# Fitting a minibinder to a Streptomyces helix-turn-helix protein

How does a small helical protein hold on to a surface where arginines, a glutamate and exposed leucines lie close together? Charged groups need partners if they are to give up their water, while nonpolar groups favor being covered, and an arginine offers both a charged tip and a stem of carbon. This is the problem posed by our target, a helix-turn-helix domain-containing protein from Streptomyces.

The target sequence: MSDEEVRRVSEALDAVERIEDPEARVRAMSKAMAEQVKRTAVWKEQRRALVLQLRAEEVSLRKIAERVGTSLGTVQDILRGHSGSWSSRPKGDPSAE

The starting design, a 92-residue minibinder: SAAERRLRLFIIDLRDFVSDMPEASRARGEALLRFAERLRASDDGQIRRLIRVVDRFRRSFERQGDSPEARNIVQFLREARRQLADLLALNQ

Every structure and outcome here comes from computation, and no affinity has been measured.

At the start, the binder's first helix lies along the target from Arg55 to Arg62, and its fourth helix approaches the target's Gln76 and Arg80. Each round makes substitutions in the incumbent, the best design so far. Substituted residues always belong to the binder.

## Round 1: L9A and D13E

In the first helix, Leu9 rests against the target's Arg55 and Glu58. Asp13 forms a salt bridge with Arg55 and meets target Leu61, hydrogen bonding to its backbone. What happens if the leucine shrinks and the acid lengthens?

Predicted affinity falls sharply, and the binder cannot be placed reliably. Alanine covers less surface and glutamate may overshoot the backbone, but either could be responsible.

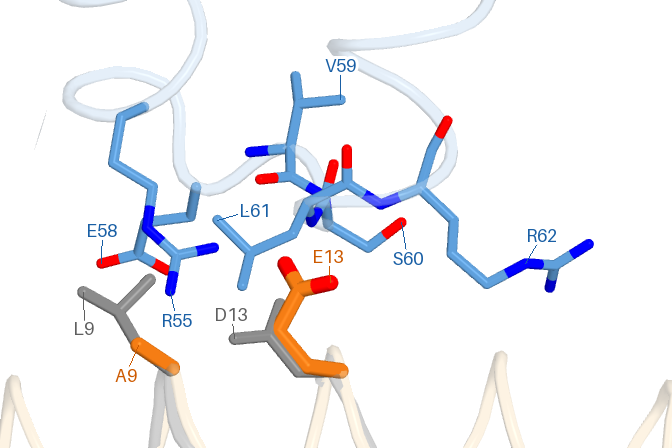
D13E and L9A overlaid on the incumbent's pose near target Arg55, Glu58 and Leu61, with old side chains gray, new ones orange and target residues blue. The close-ups each come from a single predicted structure, whose polar contacts are dashed; the text goes by what most predictions agree on, which may be fewer bonds.

## Round 2: D13A and E79K

Asp13 links the target's Arg55 and Leu61, while Glu79, in the fourth helix, touches target Gln76 and pairs with Arg80. Can one acid become alanine and the other lysine?

The predicted loss is large, with no dependable binding arrangement. Alanine cannot make the aspartate's polar bonds, and lysine would bring positive charge toward an arginine, so both are plausible causes.

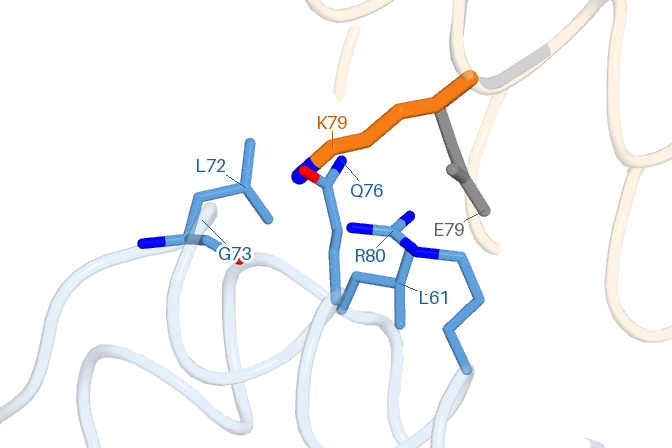
E79K overlaid on the incumbent's pose near target Gln76 and Arg80.

## Round 3: D16R and D20E

Further along the first helix, Asp16 hydrogen bonds to the target's Ser60, and both Asp16 and Asp20 form salt bridges with its Arg62. How does this patch take a charge reversal and a longer acid?

The modelled interaction gets much weaker, and the binder's position becomes uncertain. Repulsion between the new Arg16 and target Arg62 is the likelier explanation, though it is not tested alone.

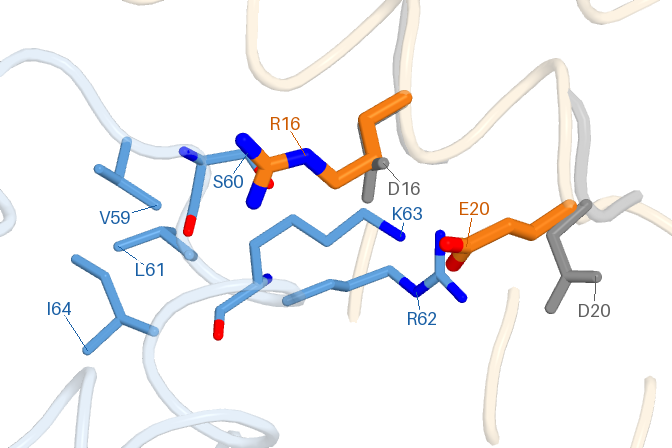
D16R and D20E overlaid on the incumbent's pose near target Ser60, Arg62 and Lys63.

## Round 4: R8L, D13H and D16E

Arg8 pairs with the target's Glu58, Asp13 with its Arg55 and Leu61, and Asp16 with its Ser60 and Arg62. What follows from putting leucine, histidine and glutamate in their places?

A steep drop in predicted affinity follows, without a trustworthy complex to inspect. Charges vanish at positions 8 and 13 and the acid at 16 reaches further, which probably disrupts the polar pattern along this helix.

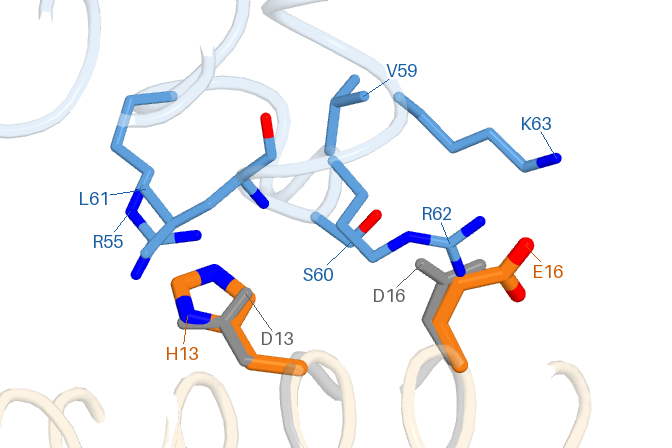
D16E and D13H overlaid on the incumbent's pose near target Arg55, Ser60, Leu61 and Arg62.

## Round 5: I11L, F57M and Q75E

Ile11 in the first helix, Phe57 in the third and Gln75 in the fourth make no lasting contact with the target. Does it matter if they become leucine, methionine and glutamate?

Predicted affinity rises, and this variant becomes the incumbent. Glu75 now lies against target Leu72, and the binder's Glu79 gains a hydrogen bond to target Gln76. Leu11 and Met57 stay out of the interface. Glu75 is the visible candidate, but changes within the binder could also contribute.

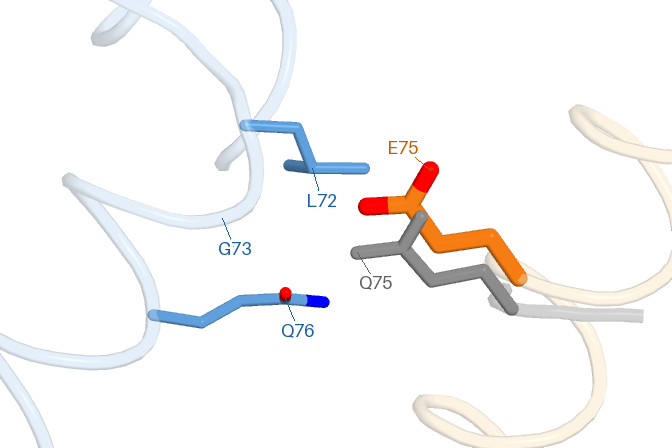
Q75E beside target Leu72, Gly73 and Gln76.

## Round 6: D20I and E79V

Asp20 has its salt bridge with target Arg62, and Glu79 now touches target Leu61 and hydrogen bonds to Gln76. What if both acids give way to branched hydrocarbons?

The modelled interaction gets stronger, and both substitutions pass into a new incumbent. Ile20 leans on Arg62, while Val79 meets Leu72 and Gln76, bonding to the latter through its own backbone. The binder resettles, bringing its Phe76 against target Leu72 and its Arg82 against target Gln76, while Arg8 and Asp16 lose some packing. Covering nonpolar surface seems to outweigh the lost polar bonds, though the credit belongs to the pair.

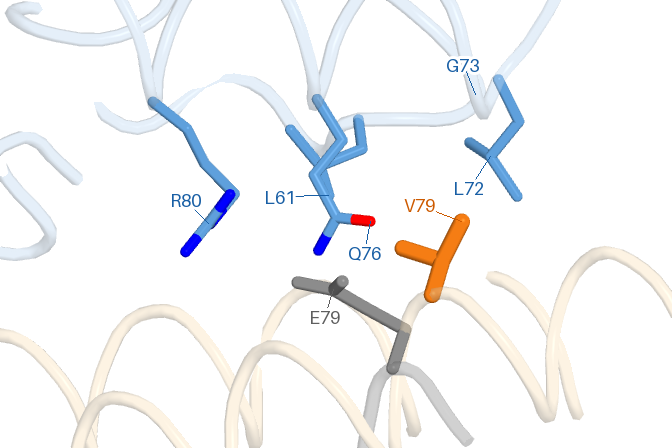
E79V among target Leu61, Leu72 and Gln76.

## Round 7: R6E and I20V

Arg6, early in the first helix, hydrogen bonds to the backbone of Pro94 and Ser95 in the target's tail. Ile20 touches target Arg62. What comes of reversing the charge of one and trimming the other?

Predicted affinity is essentially unchanged, so the incumbent stays. Glu6 lets go of the tail, and Val20 still reaches Arg62. Unless the effects cancel, the tail bonds are worth little and valine serves about as well as isoleucine.

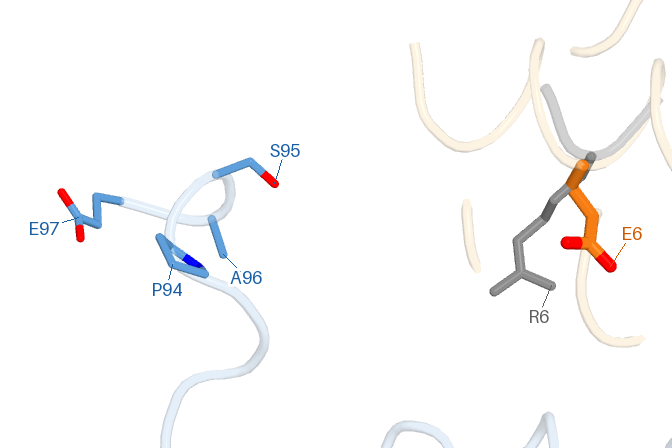
R6E beside target Pro94 and Ser95.

## Round 8: R6S and L9E

Arg6 holds the target's tail, and Leu9 covers its Arg55 and Glu58. Would a serine and a glutamate suit these places?

The result is a large predicted loss. The binder moves, Ser6 misses the tail, and Glu9 only grazes Arg55. Since losing the tail contact was tolerated in round 7, suspicion falls on position 9, where an acid replaces nonpolar cover near the target's own Glu58.

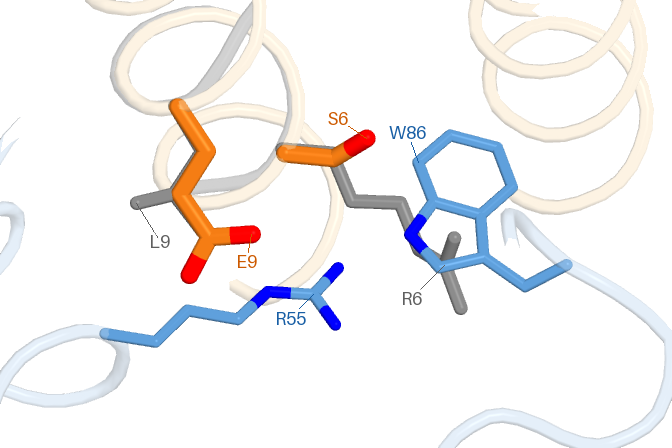
R6S and L9E with target Arg55 and Trp86, the earlier binder overlaid on the new pose.

## Round 9: L9H and F76W

Leu9 spans target Arg55 and Glu58, and the binder's Phe76 sits against target Leu72. How do histidine and tryptophan rings fare here?

Predicted affinity falls. His9 keeps Arg55 but loses Glu58, while Trp76 still meets Leu72. The reduced coverage at position 9 may explain this, although the bulkier tryptophan could share the blame.

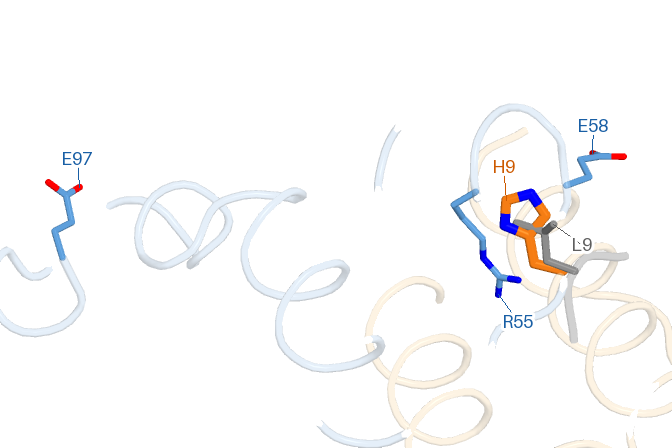
L9H near target Arg55 and Glu58.

## Round 10: I12S, F17Y and E75V

Ile12 rests on target Ser60, and Phe17 brushes target Arg62. Glu75 touches target Leu72 and, in this incumbent, hydrogen bonds to the backbone of Gly73. What do serine, tyrosine and valine do in their places?

They weaken the modelled interaction greatly, leaving no reliable docking. Serine offers less packing surface, and valine cannot make the glutamate's hydrogen bond, so both contact helices may suffer.

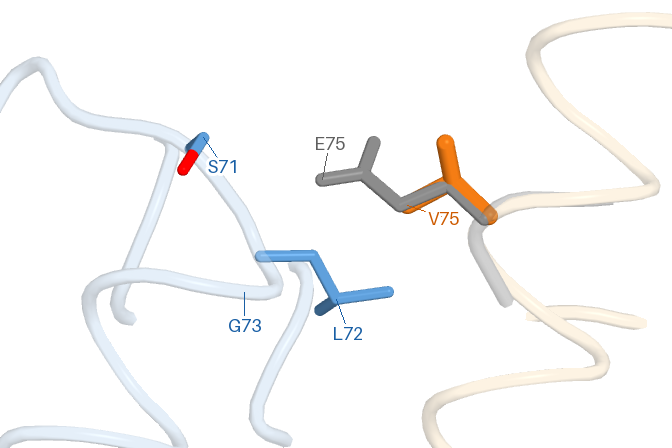
E75V overlaid on the incumbent's pose near target Ser71, Leu72 and Gly73.

## Round 11: F17L and V79I

Phe17 lies at the fringe of target Arg62, and Val79 fits against target Leu72 and Gln76. Do the swaps to leucine and isoleucine register?

They register as a predicted loss. Leu17 is out of contact, and Ile79 keeps both neighbors but lacks the backbone hydrogen bond to Gln76. An extra carbon may be enough to alter the spacing, though the missing ring at 17 could matter too.

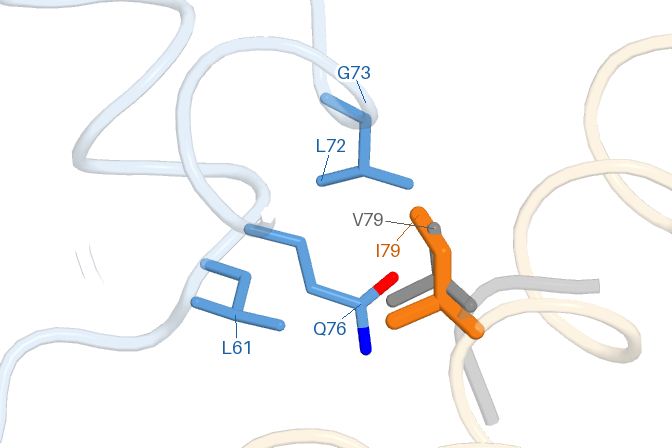
V79I beside target Leu72 and Gln76.

## Round 12: L9V and D86E

Leu9 lies over target Arg55 and Glu58, and Asp86, in the fourth helix, forms a salt bridge with target Arg80. What if the first loses a carbon and the second gains one?

Predicted affinity drops a long way. Val9 keeps the same neighbors, but Glu86 scarcely reaches Arg80, and a new hydrogen bond from binder Arg82 to target Gln76 does not compensate. The lost bridge may contribute, as may valine's shorter reach and poorer fit to a helix.

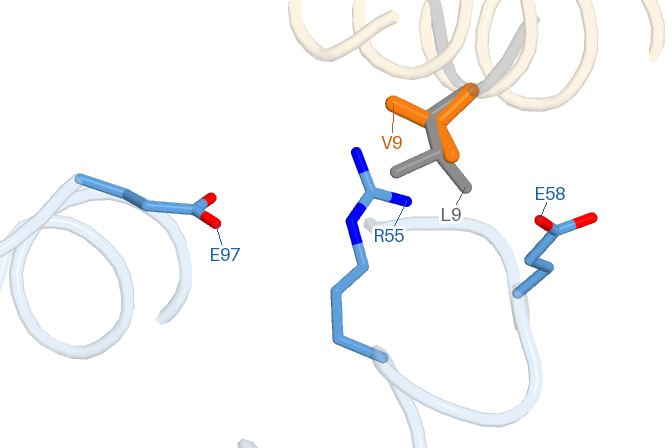
L9V near target Arg55 and Glu58.

## Round 13: L9D and V79N

Leu9 supplies nonpolar contact to the target's Arg55 and Glu58, as Val79 does to its Leu72 and Gln76. Can polar side chains of similar size stand in?

The modelled interaction becomes far weaker, and no convincing complex emerges. Aspartate and asparagine are costly to strip of water, which probably counts against them on these patches.

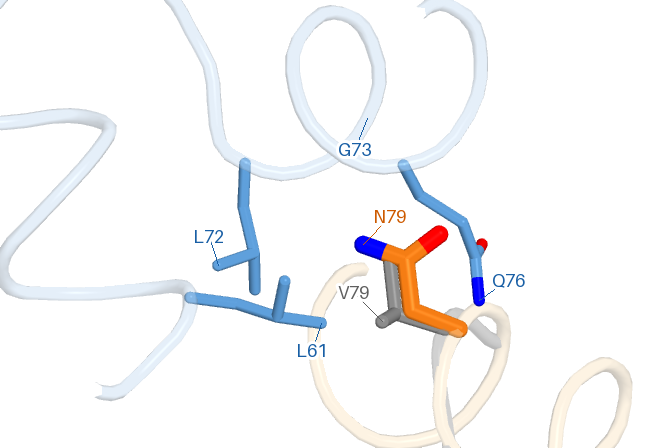
V79N overlaid on the incumbent's pose near target Leu72 and Gln76.

## Round 14: E75Q, F76W and D86E

Glu75 and Phe76 both contact target Leu72, Glu75 also bonds to Gly73, and Asp86 pairs with Arg80. How does the fourth helix respond to an amide, a larger ring and a longer acid?

Predicted affinity declines. Gln75 and Trp76 keep only glancing contact with the target, while Glu86 retains the salt bridge and binder Arg82 bonds to target Gln76. The looser hold around Leu72 is the likeliest cause. It also appears that glutamate at 86 need not break the bridge.

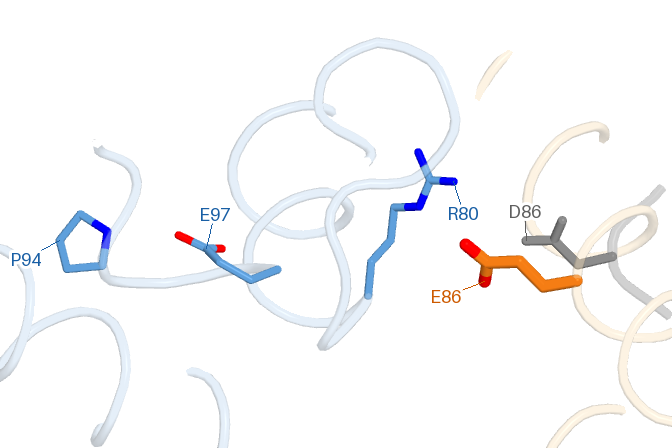
D86E near target Arg80.

## Round 15: D13S and F76I

Asp13 engages both target Arg55 and the Leu61 backbone, and Phe76 covers target Leu72. What is the effect of serine and isoleucine?

It is a heavy predicted loss. Ser13 preserves the backbone hydrogen bond but not the salt bridge, and Ile76 hardly meets Leu72. The backbone bond alone may be insufficient at position 13, though the weakened packing at 76 clouds that inference.

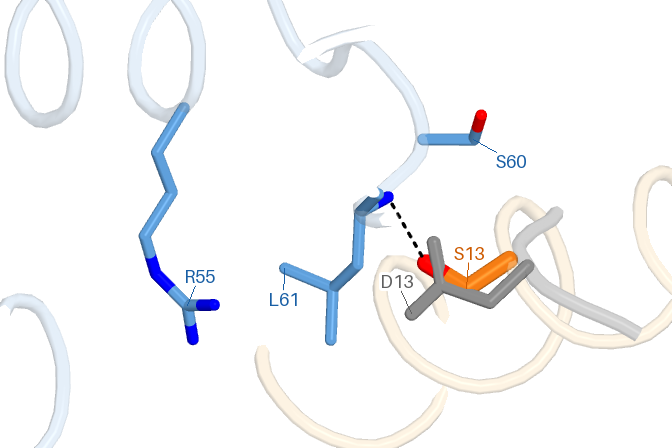
D13S beside target Arg55, Ser60 and Leu61.

## Round 16: R6K and D13S

Arg6 bonds to the target's tail, and Asp13 to its Arg55 and Leu61. How does serine at 13 behave when its partner is a lysine at 6?

Predicted affinity plunges, and the binder has no well-defined placement. Position 6 accepted even a charge reversal in round 7, so removing the acid at 13 is the more probable cause.

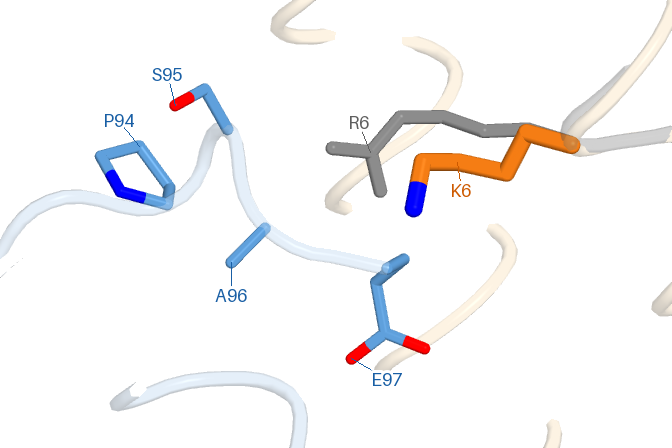
R6K overlaid on the incumbent's pose near target Pro94 and Ser95.

## Round 17: R5K and R82Q

Arg5 skims the target's Arg55, Ala56 and Glu97. Arg82 lies against its Gln76 and Arg80, placing positive charges close together. What changes with lysine and glutamine?

The modelled interaction holds about level, and the incumbent is kept. The binder shifts, Lys5 has no persistent contact, and Gln82 keeps both neighbors without the like charge. That repulsion was perhaps minor, since removing it brings no evident benefit.

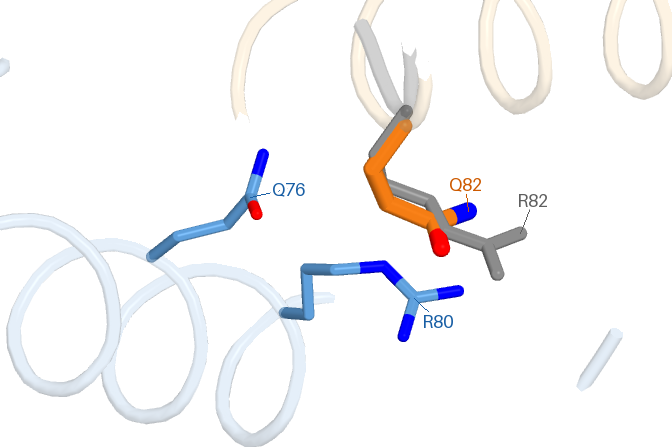
R82Q beside target Gln76 and Arg80.

## Round 18: I20Y and F76L

Ile20 touches target Arg62, and Phe76 touches target Leu72. What happens when the first gains an aromatic ring and the second gives one up?

The modelled interaction gets weaker. Tyr20 still lies against Arg62, but Leu76 makes only faint contact with Leu72. As with isoleucine earlier, an aliphatic side chain at 76 seems to cover less than phenylalanine, although tyrosine may carry its own cost.

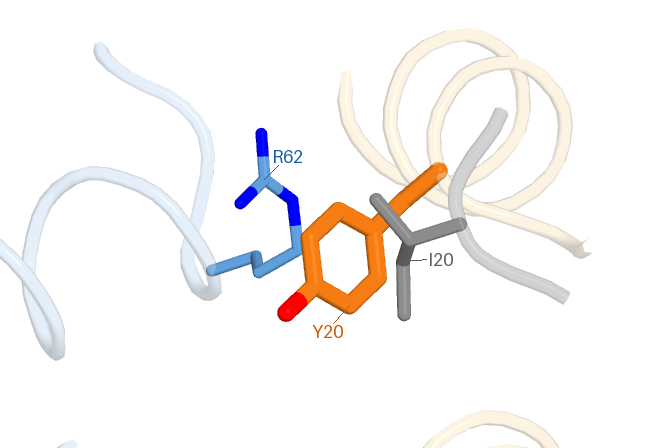
I20Y beside target Arg62.

## Round 19: D13E and E75H

Asp13 bonds to target Arg55 and the Leu61 backbone, while Glu75 touches target Leu72 and bonds to the Gly73 backbone. Can glutamate and histidine take over these jobs?

Predicted affinity falls steeply, with no credible docked structure. Both substitutions alter a side chain that meets the target's backbone, where geometry is probably unforgiving. As in round 1, keeping the charge at 13 does not rescue the variant.

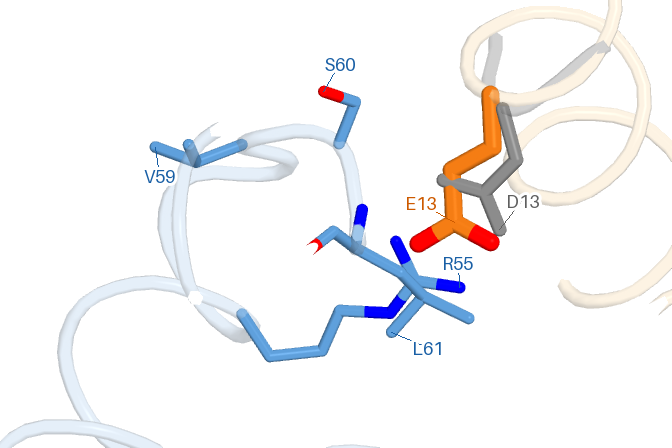
D13E overlaid on the incumbent's pose near target Arg55, Ser60 and Leu61.

## What this target wants from a binder

The best design is the incumbent from round 6, carrying I11L, F57M, Q75E, D20I and E79V. Its interface is modelled with confidence, and its predicted affinity is far above that of the start.

The final sequence: SAAERRLRLFLIDLRDFVSIMPEASRARGEALLRFAERLRASDDGQIRRLIRVVDRMRRSFERQGDSPEARNIVEFLRVARRQLADLLALNQ

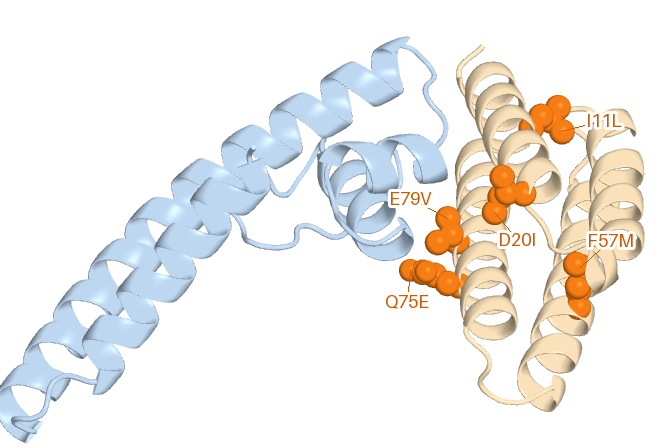
The final complex, with the target pale blue, the binder pale orange and side chains that differ from the start as orange spheres.

Because substitutions always came in groups, each preference is an inference. Along the binder's first helix, the predictions favor short acids among nonpolar side chains. Asp13 joins the target's Arg55 to its Leu61 backbone, and Asp16 bonds to Ser60 while pairing with Arg62 and Lys63. Leucine at 9 covers Arg55 and Glu58, Ile12 meets Ser60, and isoleucine or valine at 20 lies against Arg62. Arg8 keeps its bridge to Glu58.

On the fourth helix, the predictions favor gathering Glu75, Phe76 and Val79 around target Leu72, with Glu75 bonded to the Gly73 backbone and Asp86 paired with Arg80. Positions 5, 6 and 82 appear more forgiving.

The predictions argue against replacing Leu9 or Asp13, even with close relatives, since every variant that does so loses ground. They also discourage a positive charge at 16, a larger or aliphatic replacement for Phe76, and a polar or bulkier side chain in place of Val79.